# Engineering a nanobody against a YCII-related protein

The target is a YCII-related domain-containing protein from an Actinomycetes bacterium.

Target sequence: MTVTEPCYVAECTYAKDAAAKRAPFREAHLARVGMLSDEGALLLAGAFDDMSASLLVFAVESKEAVAAIIETDVYWKNKVWTSYKIRRLNRVVLEDR

Starting nanobody, numbered sequentially rather than by an antibody scheme: QVQLVESGGGLVQAGGSLRLSCAASGRTFRIIAVGWFRQAPGKERESVAAIRTRSGTTHYADSVKGRFTISRDNSKNTVYLQMNSLKPEDTAVYYCAAAVRYYYRSGTKYEYWGQGTQVTVSS

The two are predicted to dock like this:
């Protein structure tokens, strides 16, 4: 039986020079991504190949929680990300558990 | 909806061992953490051990470190609490509980609970 579950998809727009700009912060950013994944908050994280944006998929309680997580990220604080858009998605659960 | 059923409780002499099981059913893919809790008569319920389902990271109360081990089976639908070197103060009803969602401001909330299994450690 196919199961769906709500989540939040955030697209975080990179600054024009983000590849260079993120370099000093990337280790700390990826460590936080790992922690959020371990805690079950983050289902998917990545950067688009053209370096236009990050895509993050969250299993958290609200858009407000997603915004708070983004705005406390080192990438937000250091203007690696310049804006973000959050949409609610009813994802198809594909994990074999 | 997640259901949890504990088993493995009983009467054991001090210094002995017991292994508790927590069998999960229903929407188990939602489970991000499983915890063991205990409540002795007249006392508040306390956390004993927890395991994160994705990483396997474990946490233990100071009173049980080195004596108790939480683990999961290969199917990942059953969580165990191995209790060694048991003491009379470990006597309590033991509950397993599951968290299914991360709450940014409040952290891990255990929203699904089993009915409990009695552990009695005699002198």
């Amino acid at each position: 039986m196919t199961v769906t579950e709500p989540c939040y998809v955030a697209e975080c727009t990179y600054a024009k020079d983000a590849a260079a700009k993120r370099a000093p912060f990337r280790e700390a950013h990826l460590a936080r991504v790992g922690m959020l994944s371990d805690e079950g908050a983050l289902l998917l994280a990545g950067a688009f190949d053209d370096m236009s944006a990050s895509l993050l998929v969250f299993a958290v309680e609200s858009k407000e929680a997603v915004a708070a997580i983004i705005e406390t990220d080192v990438y937000w604080k250091n203007k690696v990300w310049t804006s973000y858009k959050i949409r609610r998605l009813n994802r198809v659960v594909l994990e074999d558990r | 909806q997640v259901q949890l059923v504990e088993s493995g409780g009983g009467l054991v002499q001090a210094g002995g061992s017991l292994r508790l099981s927590c069998a999960a059913s229903g929407r188990t893919f939602r489970i991000i953490a499983v915890g063991w809790f205990r409540q002795a008569p007249g006392k508040e319920r306390e956390s004993v051990a927890a395991i994160r389902t994705r990483s396997g990271t474990t946490h233990y109360a100071d009173s049980v470190k080195g004596r108790f081990t939480i683990s999961r089976d290969n199917s990942k639908n059953t969580v165990y609490l191995q209790m060694n070197s048991l003491k009379p103060e470990d006597t309590a009803v033991y509950y397993c509980a599951a968290a299914v969602r991360y709450y940014y401001r409040s952290g891990t909330k255990y929203e699904y609970w089993g009915q409990g299994t009695q552990v009695t450690v005699s002198s």

All structures and outcomes here are computational predictions, untested by experiment.

## CDR3 and CDR2 around target Glu39

Variant 1 carries Y102N in CDR3 and is disfavored by the calculation. The binder's Tyr102 hydrogen-bonds to target Glu39 and rests against Glu39 and Ala41. With asparagine, no reliable binding mode emerges, which suggests that a small amide cannot replace the ring's packing surface. The starting design remains the baseline.

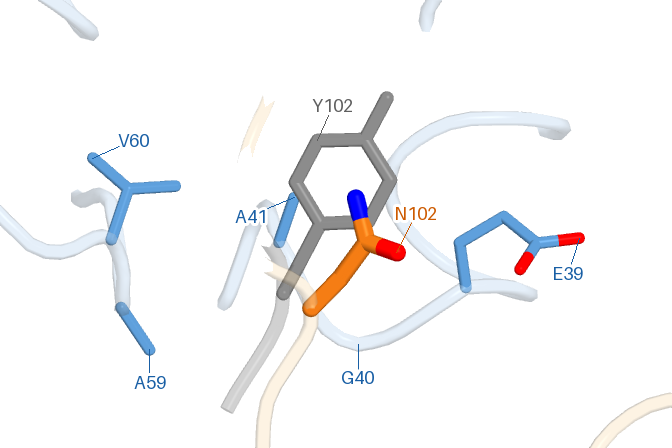
Y102N near target Glu39 and Ala41, with the old side chain in gray, the new one in orange and target residues in blue. Only one of the repeated predictions is pictured each time, with dashes for its possible hydrogen bonds; the discussion ignores those that don't recur across predictions.

Variant 2 combines R52Y and R54W in CDR2, and the modelled interaction gets weaker. Binder Arg52 only grazes target Asp38 and Glu39, while Arg54 hydrogen-bonds to the backbone of target Leu42. The variant cannot be placed with confidence. Losing that bond may matter, but the two substitutions are not separated here.

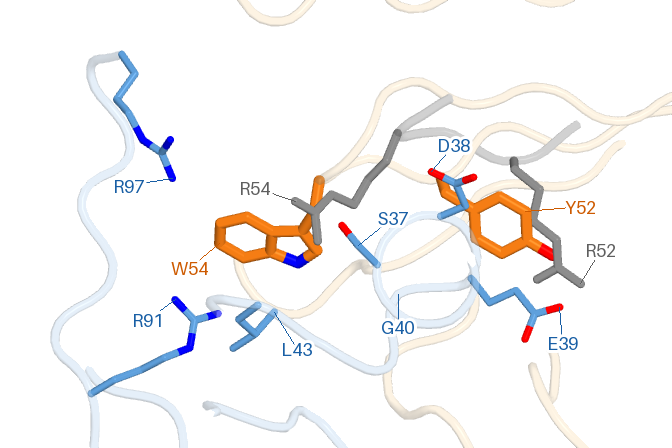
R52Y and R54W with target Ser37, Asp38, Glu39 and Leu43.

## CDR1 and CDR3 against the target's strands and helix

Variant 3, F29W in CDR1, leaves predicted binding about the same and is not kept. Binder Phe29 lies against target Val3, Glu5, Val93 and Arg97, and its backbone bonds to Arg97. Tryptophan keeps both valines and hydrogen-bonds to Glu5 but loses Arg97, so the gains and losses plausibly cancel.

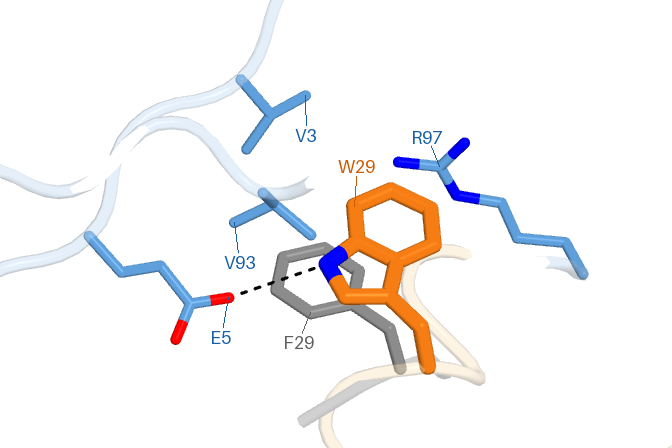
F29W among target Val3, Glu5, Val93 and Arg97.

Variant 4 introduces Y102W, which is predicted to stabilize the complex. The indole gives up tyrosine's hydrogen bond to target Glu39, still covers Glu39 and Ala41, and reaches Leu36. Elsewhere in CDR3, Arg101 now meets target Val60, Tyr104 meets target Ala65, and Thr108 bonds to target Glu39. The larger ring probably buries more nonpolar surface and helps seat the loop. This becomes the baseline.

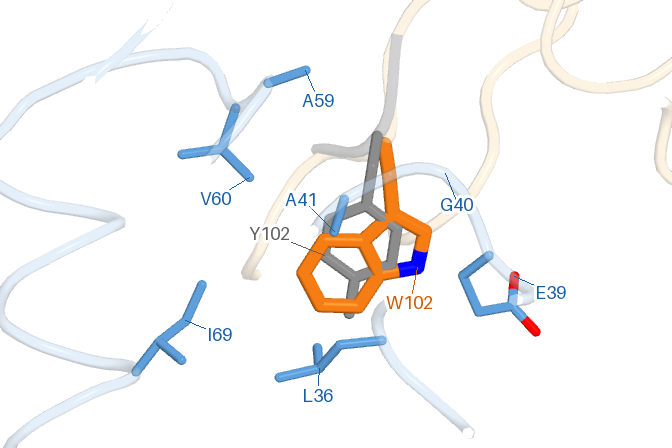
Y102W with target Leu36, Glu39, Ala41 and Val60.

Variant 5 pairs R30L in CDR1 with T108V in CDR3, and the predicted effect is positive. Leu30 stays against target Glu5 without arginine's salt bridge, and Val108 only brushes target Glu39, where threonine forms a hydrogen bond. These losses do not explain the gain, although exposed polar pairs often contribute little because water competes for them. Both substitutions are carried forward.

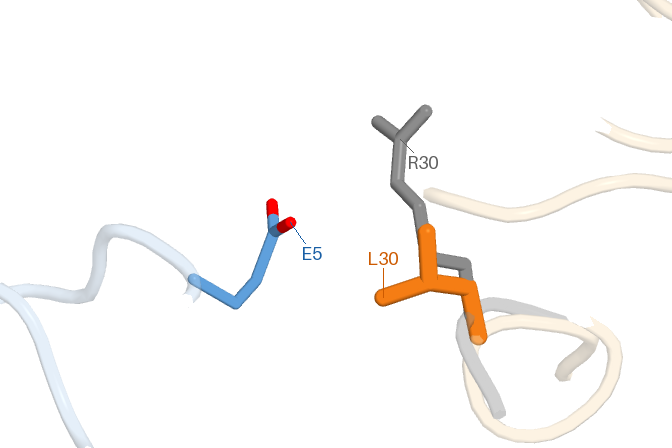
R30L beside target Glu5.

## The binder loops facing target Asp38, Gly40 and Glu61

Variant 6, S55R in CDR2, is neutral in the calculation, so the baseline stands. Serine and arginine both touch target Asp38, and the added positive charge forms no salt bridge with it.

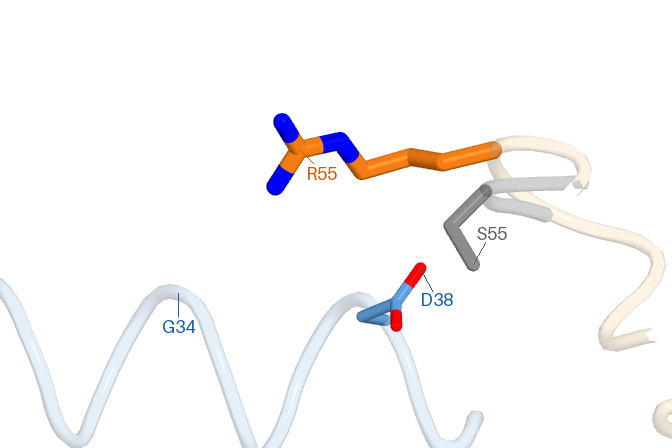
S55R near target Gly34 and Asp38.

Variant 7, with R27K and I32Y in CDR1, is expected to be a much weaker binder. Lys27 preserves the salt bridge to target Glu5 but loses arginine's bond to the backbone of target Thr4. Ile32 sits against target Gly40, whereas tyrosine spreads onto Glu39 too. The binder's Arg52 shifts its packing from target Glu39 to Asp38, and its Arg101 leaves target Val60. Crowding by the ring is one possible cause.

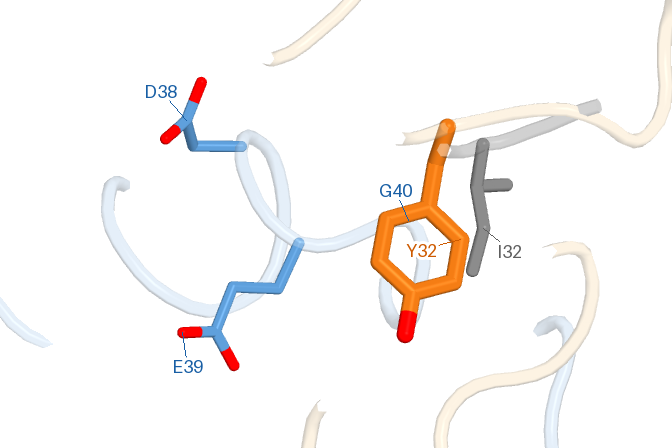
I32Y with target Asp38, Glu39 and Gly40.

Variant 8 makes S55D and Y103D, and the modelled interaction gets far weaker. In the baseline, Ser55 touches target Asp38 and CDR3's Tyr103 lies on target Glu61. The variant has no dependable pose. Each substitution puts a carboxylate beside an acidic residue, so repulsion is a reasonable inference at either site.

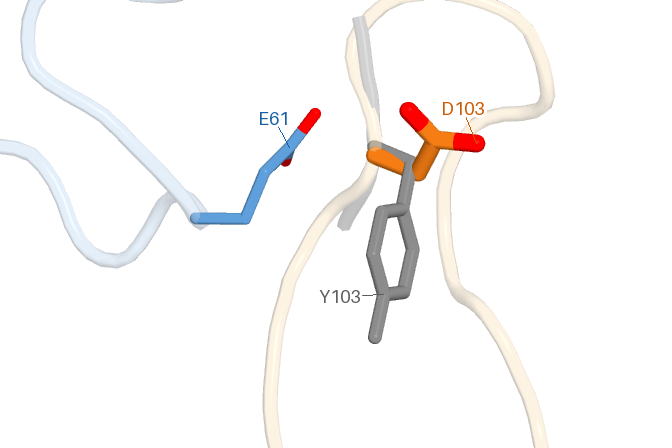
Y103D beside target Glu61.

Variant 9 carries I32F alone and is strongly disfavored by the calculation. Like tyrosine, phenylalanine extends from target Gly40 onto Glu39. Binder Ser55 and Thr57 gain hydrogen bonds to target Asp38, but binder Arg54 loses its bond to the target's Leu42 backbone and approaches the like-charged target Arg91. Both aromatic replacements accompany rearranged CDR2 contacts, suggesting that position 32 has little room for a ring.

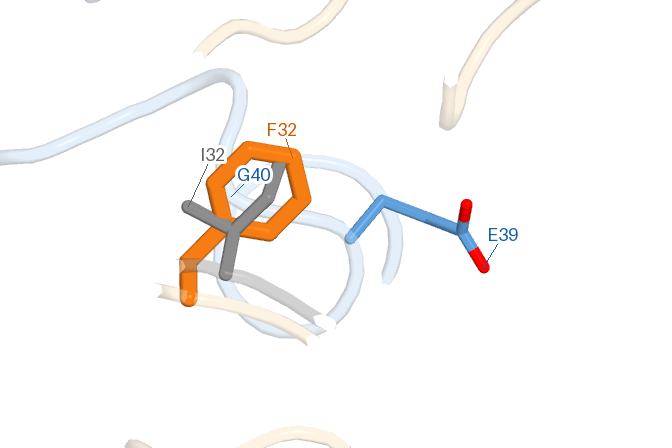
I32F with target Glu39 and Gly40.

Variant 10, R54F, is predicted to destabilize the complex greatly. Binder Arg54 hydrogen-bonds to target Ser37 and the Leu42 backbone, and with phenylalanine the nanobody's placement becomes uncertain. Together with variant 2, this points to a need for a long, flexible hydrogen-bond donor.

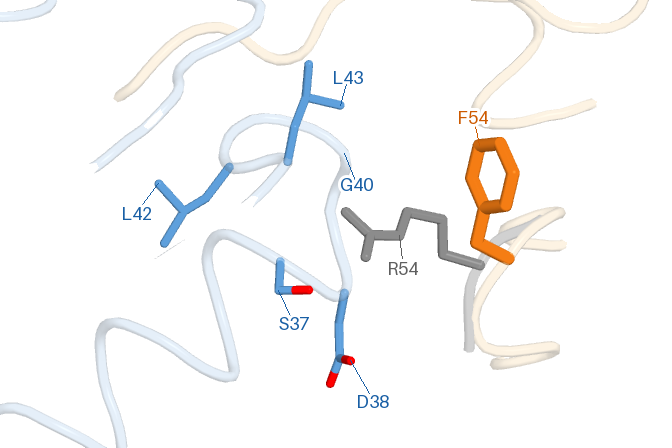
R54F laid onto the baseline pose, near target Ser37, Asp38, Leu42 and Leu43.

## Across the three binding loops

Variant 11 combines L30R, I32K, S55G and W102G, and the predicted effect is strongly negative. The baseline residues touch, respectively, target Glu5, Gly40, Asp38 and the patch of Leu36, Glu39 and Ala41. No convincing complex is found afterward. Removing the indole is a likely contributor, though no single substitution can be blamed.

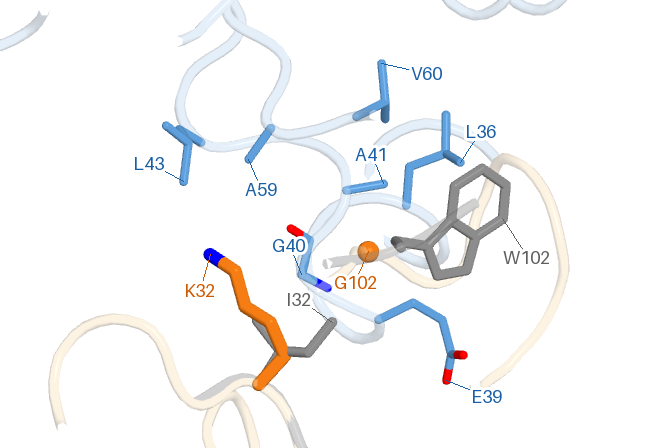
W102G and I32K laid onto the baseline pose, with target Leu36, Glu39, Gly40 and Ala41.

With F29Y, R52N, R101K and W102F, variant 12 is expected to be a far weaker binder. In the baseline, Phe29 covers target Val3 and Val93, Arg52 forms a salt bridge with target Glu39, Arg101 rests on target Val60 and Glu61, and Trp102 reaches target Leu36. The new contacts cannot be assigned reliably. A smaller ring at 102 may cost packing, but its effect is not isolated.

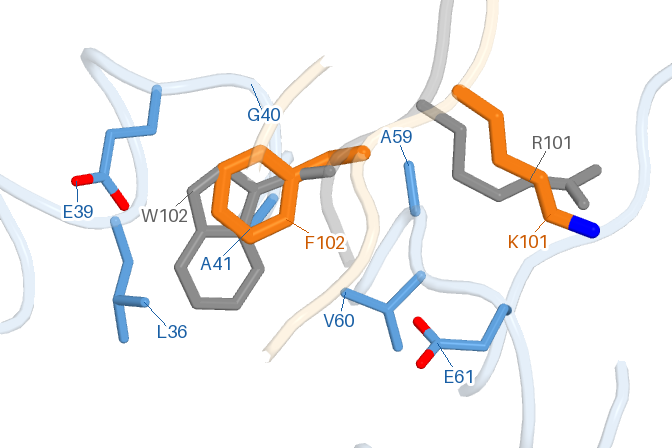
W102F and R101K with target Leu36, Glu39, Val60 and Glu61.

Variant 13 makes F29L and Y103F, with essentially no change in predicted binding. Leu29 trades target Val3 and Val93 for Glu95, while binder Leu30 picks up Val3, perhaps compensating. Binder Arg27 loses its salt bridge to target Glu5, and Ile32 leaves target Gly40. Phe103 lies on target Glu61 as tyrosine does, suggesting that the hydroxyl is dispensable. Neither substitution is kept.

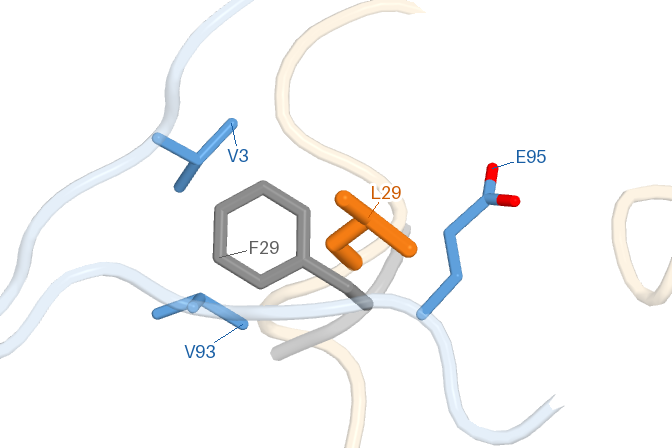
F29L with target Val3, Val93 and Glu95.

Variant 14 brings together F29M, R52T, S55G and R101M, and is favored by the calculation. Met29 retains target Val3 and Val93 and adds Met1 and Glu95. Thr52 exchanges arginine's salt bridge to target Glu39 for hydrogen bonds to the side chain and backbone of Asp38. Where Ser55 simply touches that aspartate, Gly55 bonds to it through its backbone. Binder Thr57 also bonds to it, and Arg54 settles against it. Met101 keeps target Val60 but releases Glu61, and binder Leu30 gains target Val93.

Smaller side chains may let CDR2 close around target Asp38, but the credit belongs to the set, and all four substitutions enter the baseline.

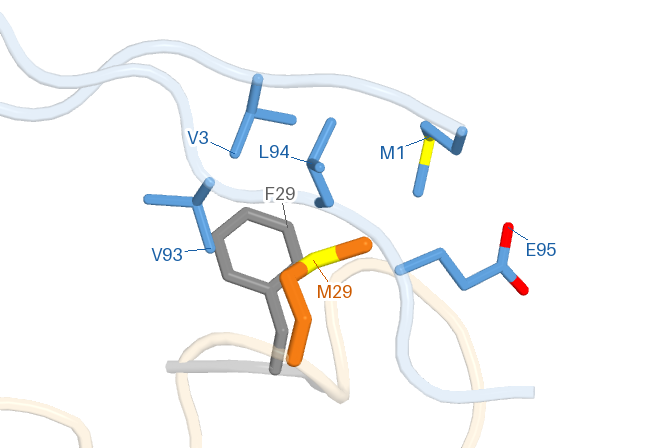
F29M among target Met1, Val3, Val93 and Glu95.

In variant 15, T52K and Y103P make the modelled interaction much weaker. They remove the threonine that bonds to target Asp38 and the ring that covers target Glu61, and no trustworthy pose remains. Lysine may be too long for the rearranged CDR2, and proline may distort CDR3.

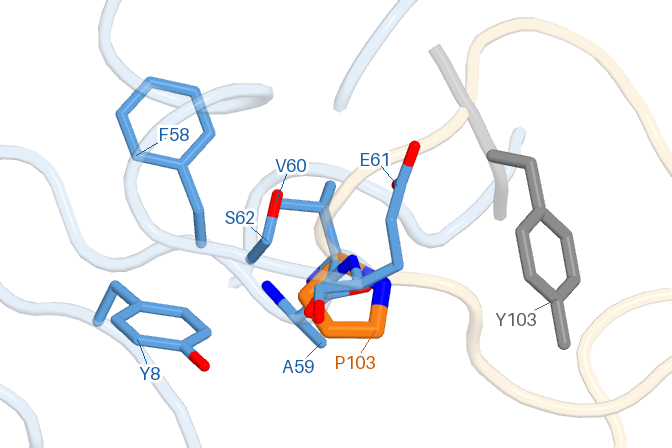
Y103P laid onto the baseline pose, near target Ala59, Val60 and Glu61.

Variant 16, G26L in CDR1, is predicted to destabilize the complex markedly. Neither residue makes lasting contact with the target, yet binder Met29 loses target Met1, and binder Thr52 and Arg54 lose their packing against target Asp38. The effect appears indirect, perhaps because the loop needs a backbone shape that glycine adopts more easily.

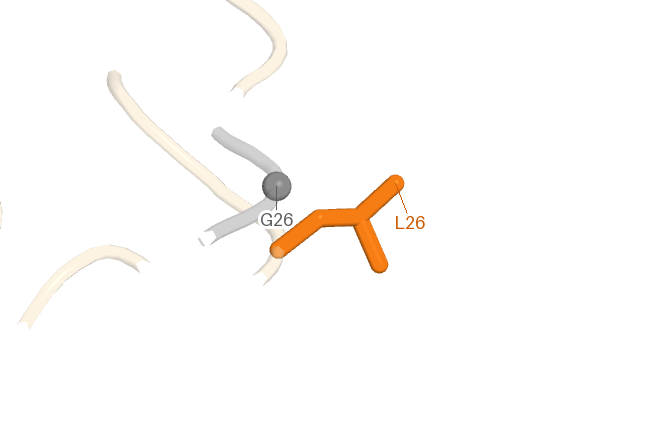
G26L, with no target residue near enough to be drawn.

## The whole interface

The best design is variant 14, which differs from the start by F29M, R30L, R52T, S55G, R101M, Y102W and T108V. It is expected to be a much stronger binder than the starting nanobody, and its interface is predicted with moderate confidence.

Final sequence: QVQLVESGGGLVQAGGSLRLSCAASGRTMLIIAVGWFRQAPGKERESVAAITTRGGTTHYADSVKGRFTISRDNSKNTVYLQMNSLKPEDTAVYYCAAAVMWYYRSGVKYEYWGQGTQVTVSS

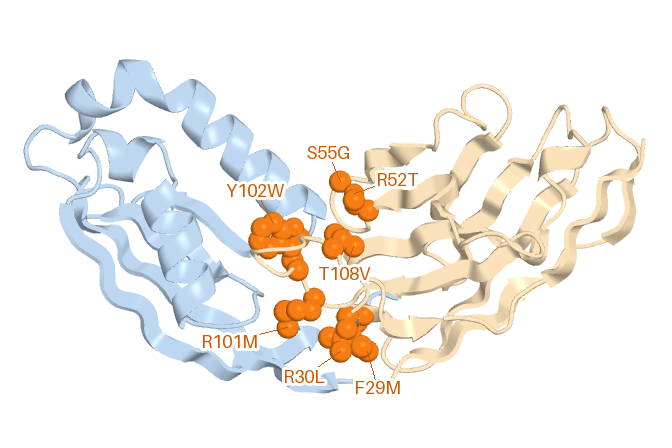
The final complex, with the target in pale blue, the binder in pale orange and side chains that differ from the start as orange spheres.

In CDR3, the predictions favor broad aromatic surfaces. Trp102, the only substitution favored on its own, covers target Leu36, Glu39, Ala41 and Val60 in the final model and hydrogen-bonds to Glu39. Tyrosine or phenylalanine at 103 lies on target Glu61. Tyr104, never varied, bonds to that glutamate through its backbone and rests on target Ala65, Ala68 and Ile69.

In CDR2, they favor small hydrogen-bonding residues (Thr52, Gly55 and Thr57) around target Asp38, with Arg54 bonding to target Ser37 and the nearby backbone, now at Leu43. In CDR1, they favor nonpolar side chains at 29 and 30 over the target strands bearing Val3 and Val93, along with isoleucine at 32 and glycine at 26.

The calculations argue against aromatic rings at binder positions 32 and 54, a small residue at 102, and leucine at 26. On the less direct evidence of combined substitutions, they also discourage acidic residues facing target Asp38 and Glu61, lysine at 52 and proline at 103.